Client: The target is the exodeoxyribonuclease 7 small subunit from Actinomycetes: MSEPELSYEQAREQLVEVVTRLESGGVPLAESMTLWERGEQLAKICQSWLDGATAKIEAARATDGMGDGEA

The starting binder is: DSDAEKRIKEIQEEMSKMKKEMKKNWNDDESEEVKELTKKMDETIDEVSKKVFDAEGDDDDDDDDDIEELLLILLLILKLEFIFFRIILSA

Structure prediction before any mutation:
């Protein structure tokens, strides 16, 4: 129950594992719903990283146009 | 370099294939859930393609690795949604 700090890499690895398990089939419906809920949680963590990376890229482009790297 | 561009293109093609498979299934058994999932996939593919296109217009090499990771994660999210949708339709 204590998972306060999933790193991006850990979240990605677990997301891959969830997707692979669901893709292989043979998982009961109840377990599939649990895996899917876990996958959504992991996806949110990965999406937060993606949102941060996108904002960083947009900010870098704006700053690059100014020529001052400290802004 | 050309390796990163090739991987991005492959991911985009796989997303496109998944989108087409979703639409094929929607014709057979469509429901509000199928429509919502298809819309989600279309929006995600569109957003990813936009980010890839915008980033590729930039001469910054460091951004290519971040974009590749972004596409990989979005592909995984789309696979998750697609597979779960197929499981629900089977239930």
């Amino acid at each position: 129950m204590s998972e306060p700090e999933l790193s991006y890499e850990q979240a990605r690895e677990q997301l891959v594992e969830v997707v692979t398990r669901l893709e292989s089939g043979g998982v009961p419906l109840a377990e599939s719903m649990t895996l899917w809920e876990r996958g959504e949680q992991l996806a949110k963590i990965c999406q937060s990283w993606l949102d941060g990376a996108t904002a960083k890229i947009e900010a870098a482009r704006a700053t690059d146009g100014m020529g001052d790297g400290e802004a | 370099d050309s390796d990163a561009e090739k991987r991005i293109k492959e991911i985009q093609e796989e997303m496109s294939k998944m989108k087409k498979e979703m639409k094929k299934n929607w014709n057979d058994d469509e429901s509000e859930e199928v429509k919502e999932l298809t819309k989600k996939m279309d929006e995600t593919i569109d957003e990813v393609s936009k980010k890839v296109f915008d980033a590729e217009g930039d001469d910054d090499d460091d951004d290519d690795d971040d974009i590749e990771e972004l596409l990989l994660i979005l592909l995984l999210i789309l696979k998750l949604e697609f597979i779960f949708f197929r499981i629900i339709l089977s239930a």

Consultant: All structures and binding effects here are computed, not measured.

Client: Could F84M with I87L, in the binder's third helix, weaken the interaction?

Consultant: Unlikely; it should stay similar. Both swaps remain hydrophobic, and neither design settles into a reliable pose. The start remains the running best.

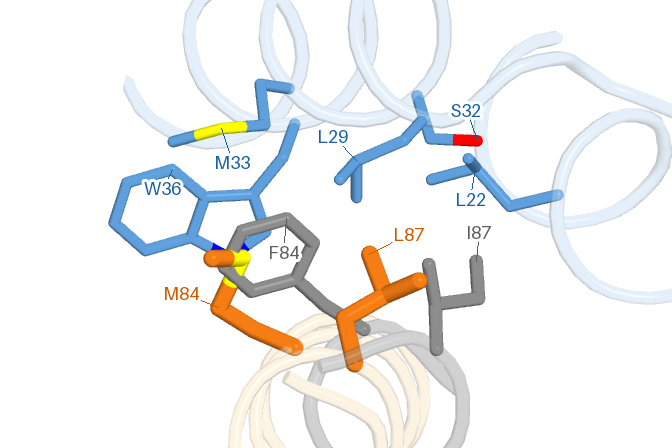
F84M and I87L near target M33 and W36, with old side chains gray, new ones orange and target residues blue. In every panel, a dashed line is a polar contact in that particular model; the text follows the consensus of the predictions, so the two can differ.

Client: Do D63L, L76E, E81I and I83W, in the same helix, weaken binding?

Consultant: Yes, they are predicted to. This mutant also lacks a dependable pose, so contacts cannot explain the loss. We discard it.

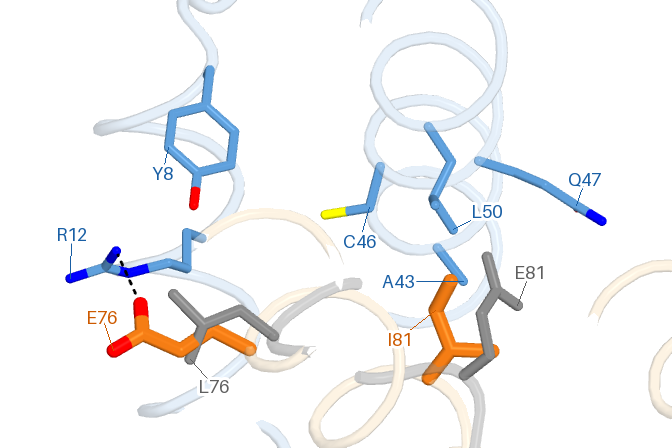
L76E and E81I near target R12 and L50, with the old binder laid onto the new pose.

Client: Is complex formation favoured or disfavoured by D63F alone?

Consultant: Favoured, in the predictions. A pose emerges, yet F63 makes no consistent target contact. Removing a charge from this very acidic stretch may help indirectly. This becomes the running best.

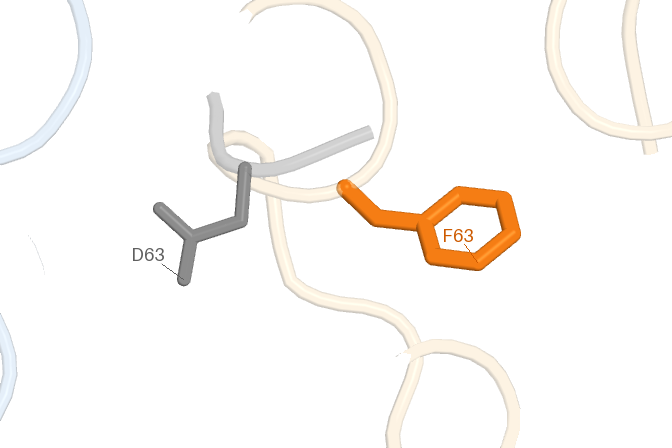
D63F, with the old binder laid onto the new pose and no target residue close enough to draw.

Client: What are E33D, K40R, D60N and E81P likely to do to binding?

Consultant: Likely diminish it. The pose becomes uncertain. Binder K40 had a salt bridge with target E40, and E81 lay against target W36. Proline may disrupt the third helix, though no change is isolated. We keep none.

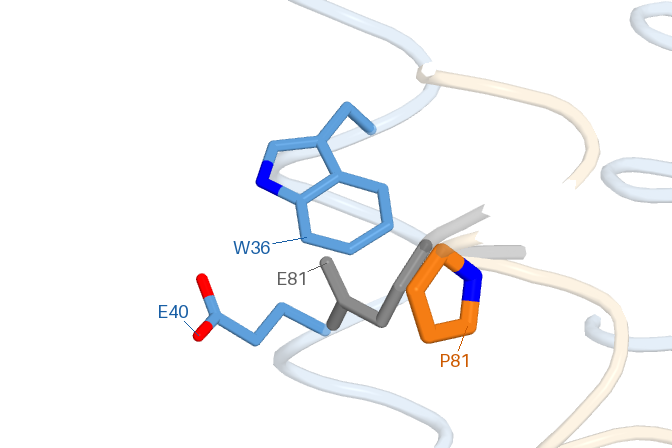
E81P near target W36 and E40.

Client: What happens to binding in the K40Y, D60Q, K79P, I88L mutant?

Consultant: It likely drops sharply, and no clear pose survives. Tyrosine cannot keep the salt bridge to target E40, and proline enters the helix where K79 rested on target V19. Either could contribute, and the running best stands.

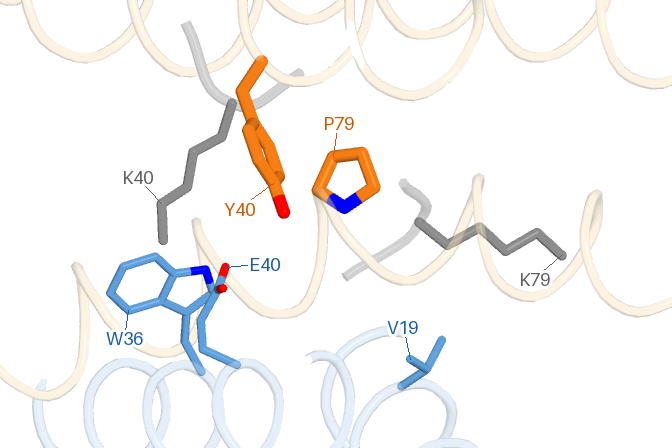
K79P and K40Y near target V19 and E40, with the mutant laid onto the earlier pose.

Client: Rate I73L with F84V: helps, hurts, or neutral?

Consultant: Hurts, by prediction, and the pose is lost. I73 nestled among target Y8, R12, C46 and L50, while F84 covered target M33 and W36. Both replacements are hydrophobic, so shape or size may matter. We drop them.

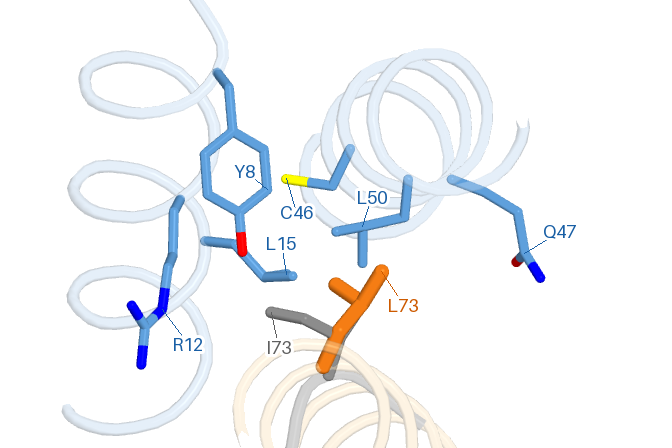
I73L near target Y8, R12, C46 and L50.

Client: Could D62E with L70I weaken the interaction?

Consultant: Unlikely; it should strengthen it. Binder L70 touched target L50, whereas I70 also reaches W49 and A53. E62 makes no lasting contact, but binder F63 now meets target A60. Broader packing may explain the gain, and both changes carry forward.

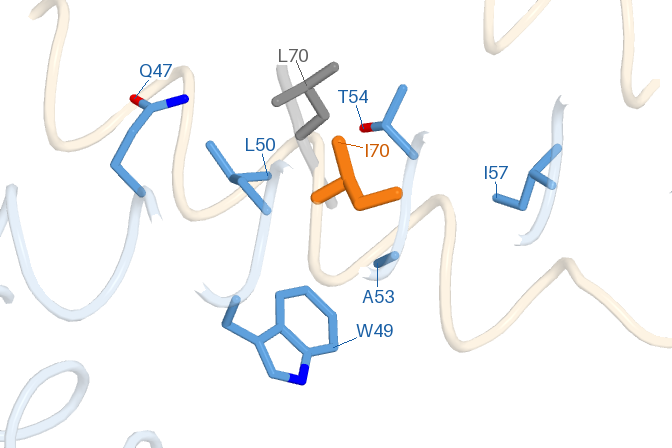
L70I near target W49, L50 and A53.

Client: Does I70L with E81Y weaken binding?

Consultant: Yes, severely, in the model. No trustworthy pose remains. I70L undoes the recent swap, while E81Y removes a charge close to target E40, which ought to be welcome. The contacts leave the size of the loss unexplained, and we keep neither.

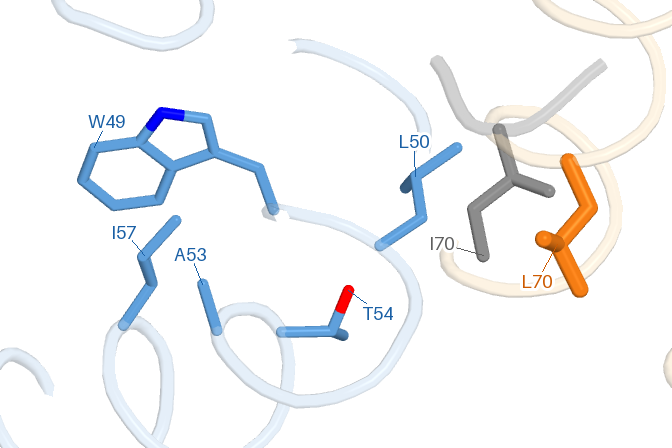
I70L near target W49, L50 and A53.

Client: Is complex formation favoured or disfavoured by D66I with E81Y?

Consultant: Favoured, as computed. Binder D66 only grazed the target, while I66 lies against its A53 and I57, a hydrophobic surface that suits isoleucine. Y81 brushes target W36 and ends the like-charge pairing with E40, so tyrosine is not harmful there in every setting. This is the new running best.

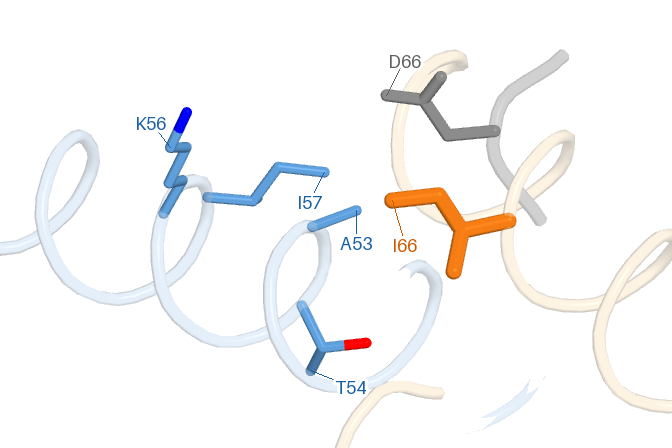
D66I near target A53 and I57.

Client: What are D60E and I66A likely to do to binding?

Consultant: Likely diminish it. The binder's loop residue 60 loses its salt bridge to target R61, and A66 is too short to do more than skim target I57. Either loss could matter, so D60 and I66 stay.

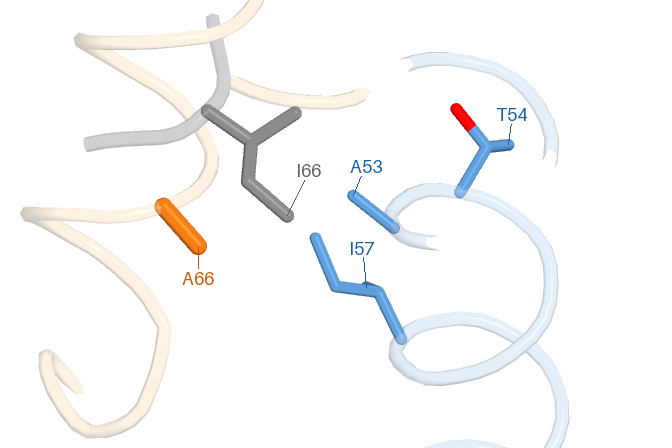
I66A near target A53 and I57.

Client: What happens to binding with E69G and I83K?

Consultant: It likely falls steeply, with no settled pose. Binder E69 hydrogen-bonded to target Y8 and formed a salt bridge with R12, neither of which a glycine can replace. Lysine brings charge where I83 met target V19, L22 and W36. We discard both.

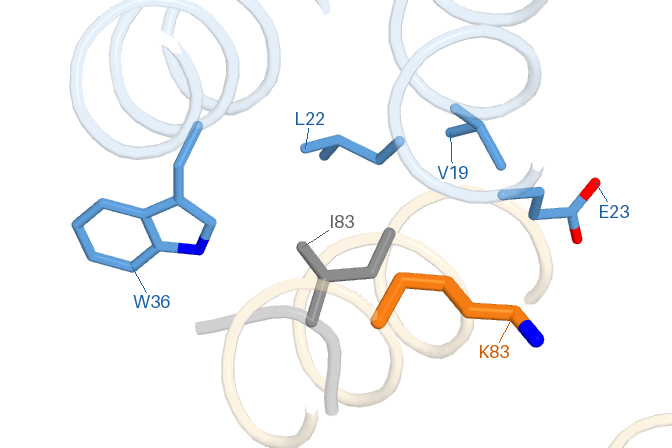
I83K near target V19, L22 and W36.

Client: Rate F63Y, E69Q, K79R and L80Q: helps, hurts, or neutral?

Consultant: Predicted to hurt badly. Y63 retains target I57 but loses R61. Q69 keeps the hydrogen bond to target Y8 but loses the R12 salt bridge, while R79 preserves the bridge to target E23. Q80 gives up leucine's contacts with target V19 and W36. Lost charge pairing and hydrophobic packing are plausible causes. The running best stands.

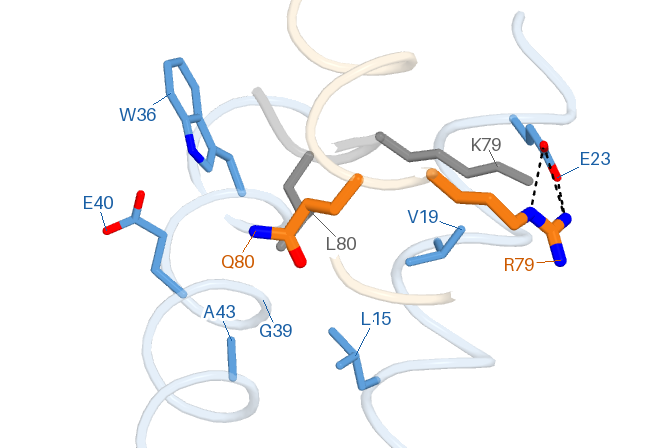
L80Q and K79R near target V19, E23, W36 and G39.

Client: Could L76K with A91Q weaken the interaction?

Consultant: Yes, it likely weakens it greatly, leaving no reliable pose. L76 sat against target L15, V16 and V19, a poor home for a charge. Terminal A91 hardly reached target L29, so lysine is the likelier cause. Neither is kept.

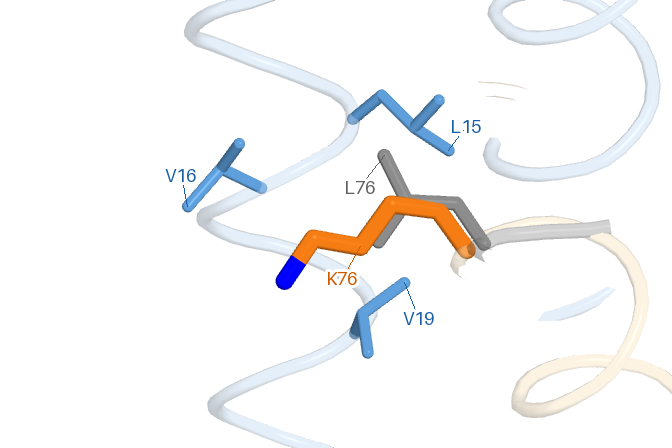
L76K near target L15, V16 and V19.

Client: Do I70V and F84W weaken binding?

Consultant: No, predicted binding looks unaffected. V70 still meets target L50, and W84 still meets target W36, suggesting some latitude in size. The running best is unchanged.

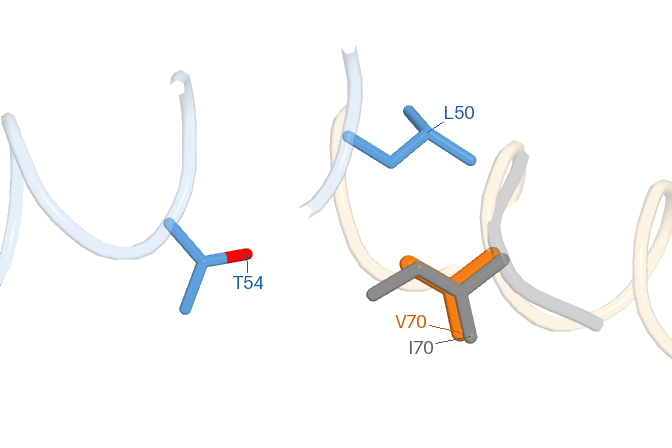
I70V near target L50 and T54.

Client: Is complex formation favoured or disfavoured by E33L with L72F?

Consultant: Favoured, the predictions say. Binder L72 touched target R12, and the larger phenylalanine also reaches V16, which may account for the gain. Position 33, in the binder's second helix, has no stable target contact either way. Both carry forward.

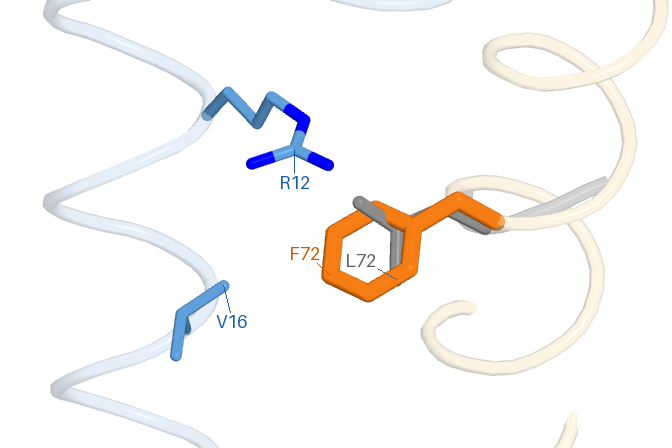
L72F near target R12 and V16.

Client: What are A55L and I70L likely to do to binding?

Consultant: Likely enhance it, though the contacts hardly show why. L55, in the second helix, just brushes target T54 and E58. L70 keeps target L50, while binder I73 loses some packing. Leucine at 70 evidently depends on context. This becomes the running best.

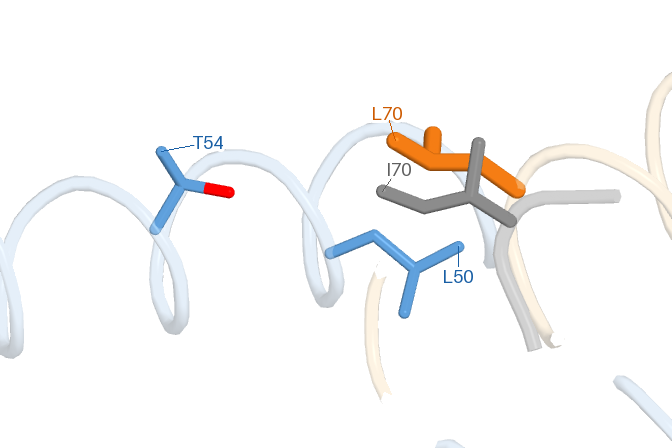
I70L near target L50 and T54.

Client: What happens to binding with T38L, D58K, K79R and F84L?

Consultant: It likely goes up. Binder position 58, in the second helix, trades a salt bridge with target R61 for one with target E58. R79 retains target V19 and E23, L84 retains target M33 and W36, and L38 has no regular contact. Credit cannot be divided, and all carry forward.

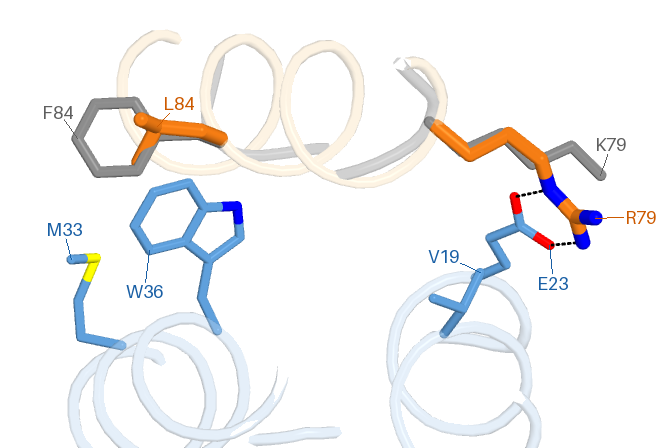
K79R and F84L near target V19, E23, M33 and W36.

Client: Rate L76I: helps, hurts, or neutral?

Consultant: Neutral, by prediction. Isoleucine keeps target L15 but loses V19. Staying hydrophobic may be enough here, unlike the mutants carrying glutamate or lysine. We retain L76.

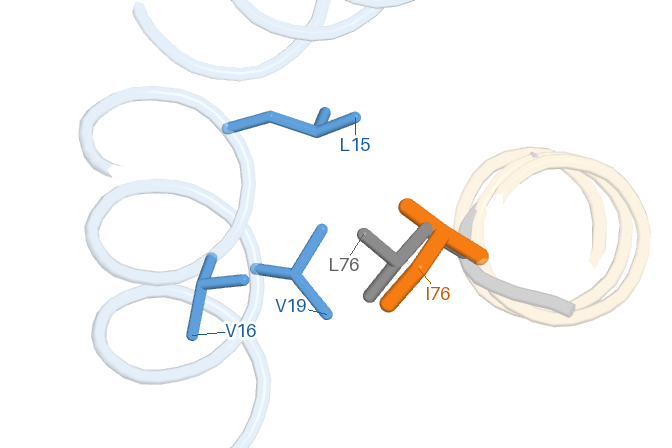
L76I near target L15, V16 and V19.

Client: Which design is best overall?

Consultant: The mutant that added T38L, D58K, K79R and F84L. It has a confidently modelled interface and is predicted to bind far better than the start.

Its sequence is: DSDAEKRIKEIQEEMSKMKKEMKKNWNDDESELVKELLKKMDETIDEVSKKVFDLEGKDDDEFDDIIEELLFILLLILRLYFILFRIILSA

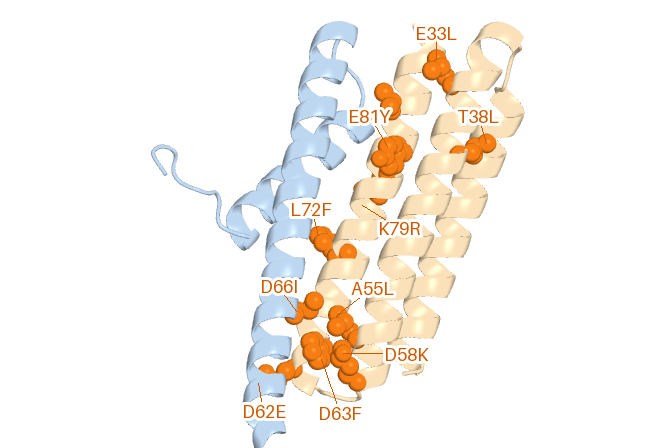
The final complex, with the target pale blue, the binder pale orange and side chains that differ from the start as orange spheres.

Client: What does this target want from a binder?

Consultant: The predictions favour a long hydrophobic helix face. Binder L76, L80, I83, L84 and I87 cover the patch around target L15, V19, L22, M33 and W36, with aromatic F72 on target V16 and Y81 on W36. Further along, binder I73 and I77 meet target C46 and A43, while F63, I66 and L70 cover the stretch from target L50 to I57.

Around that face, they favour complementary charges: binder E69 for target R12 and Y8, D60 and E62 for target R61, and positive side chains at 51, 58 and 79 for target D51, E58 and E23.

Hydrophobic swaps at 70, 76 and 84 can be tolerated, depending on context. The predictions argue against charged or polar residues at 76, 80 and 83, proline within the helix, shrinking 66 and losing the acid at 69, although each of these comes from mutants with several changes.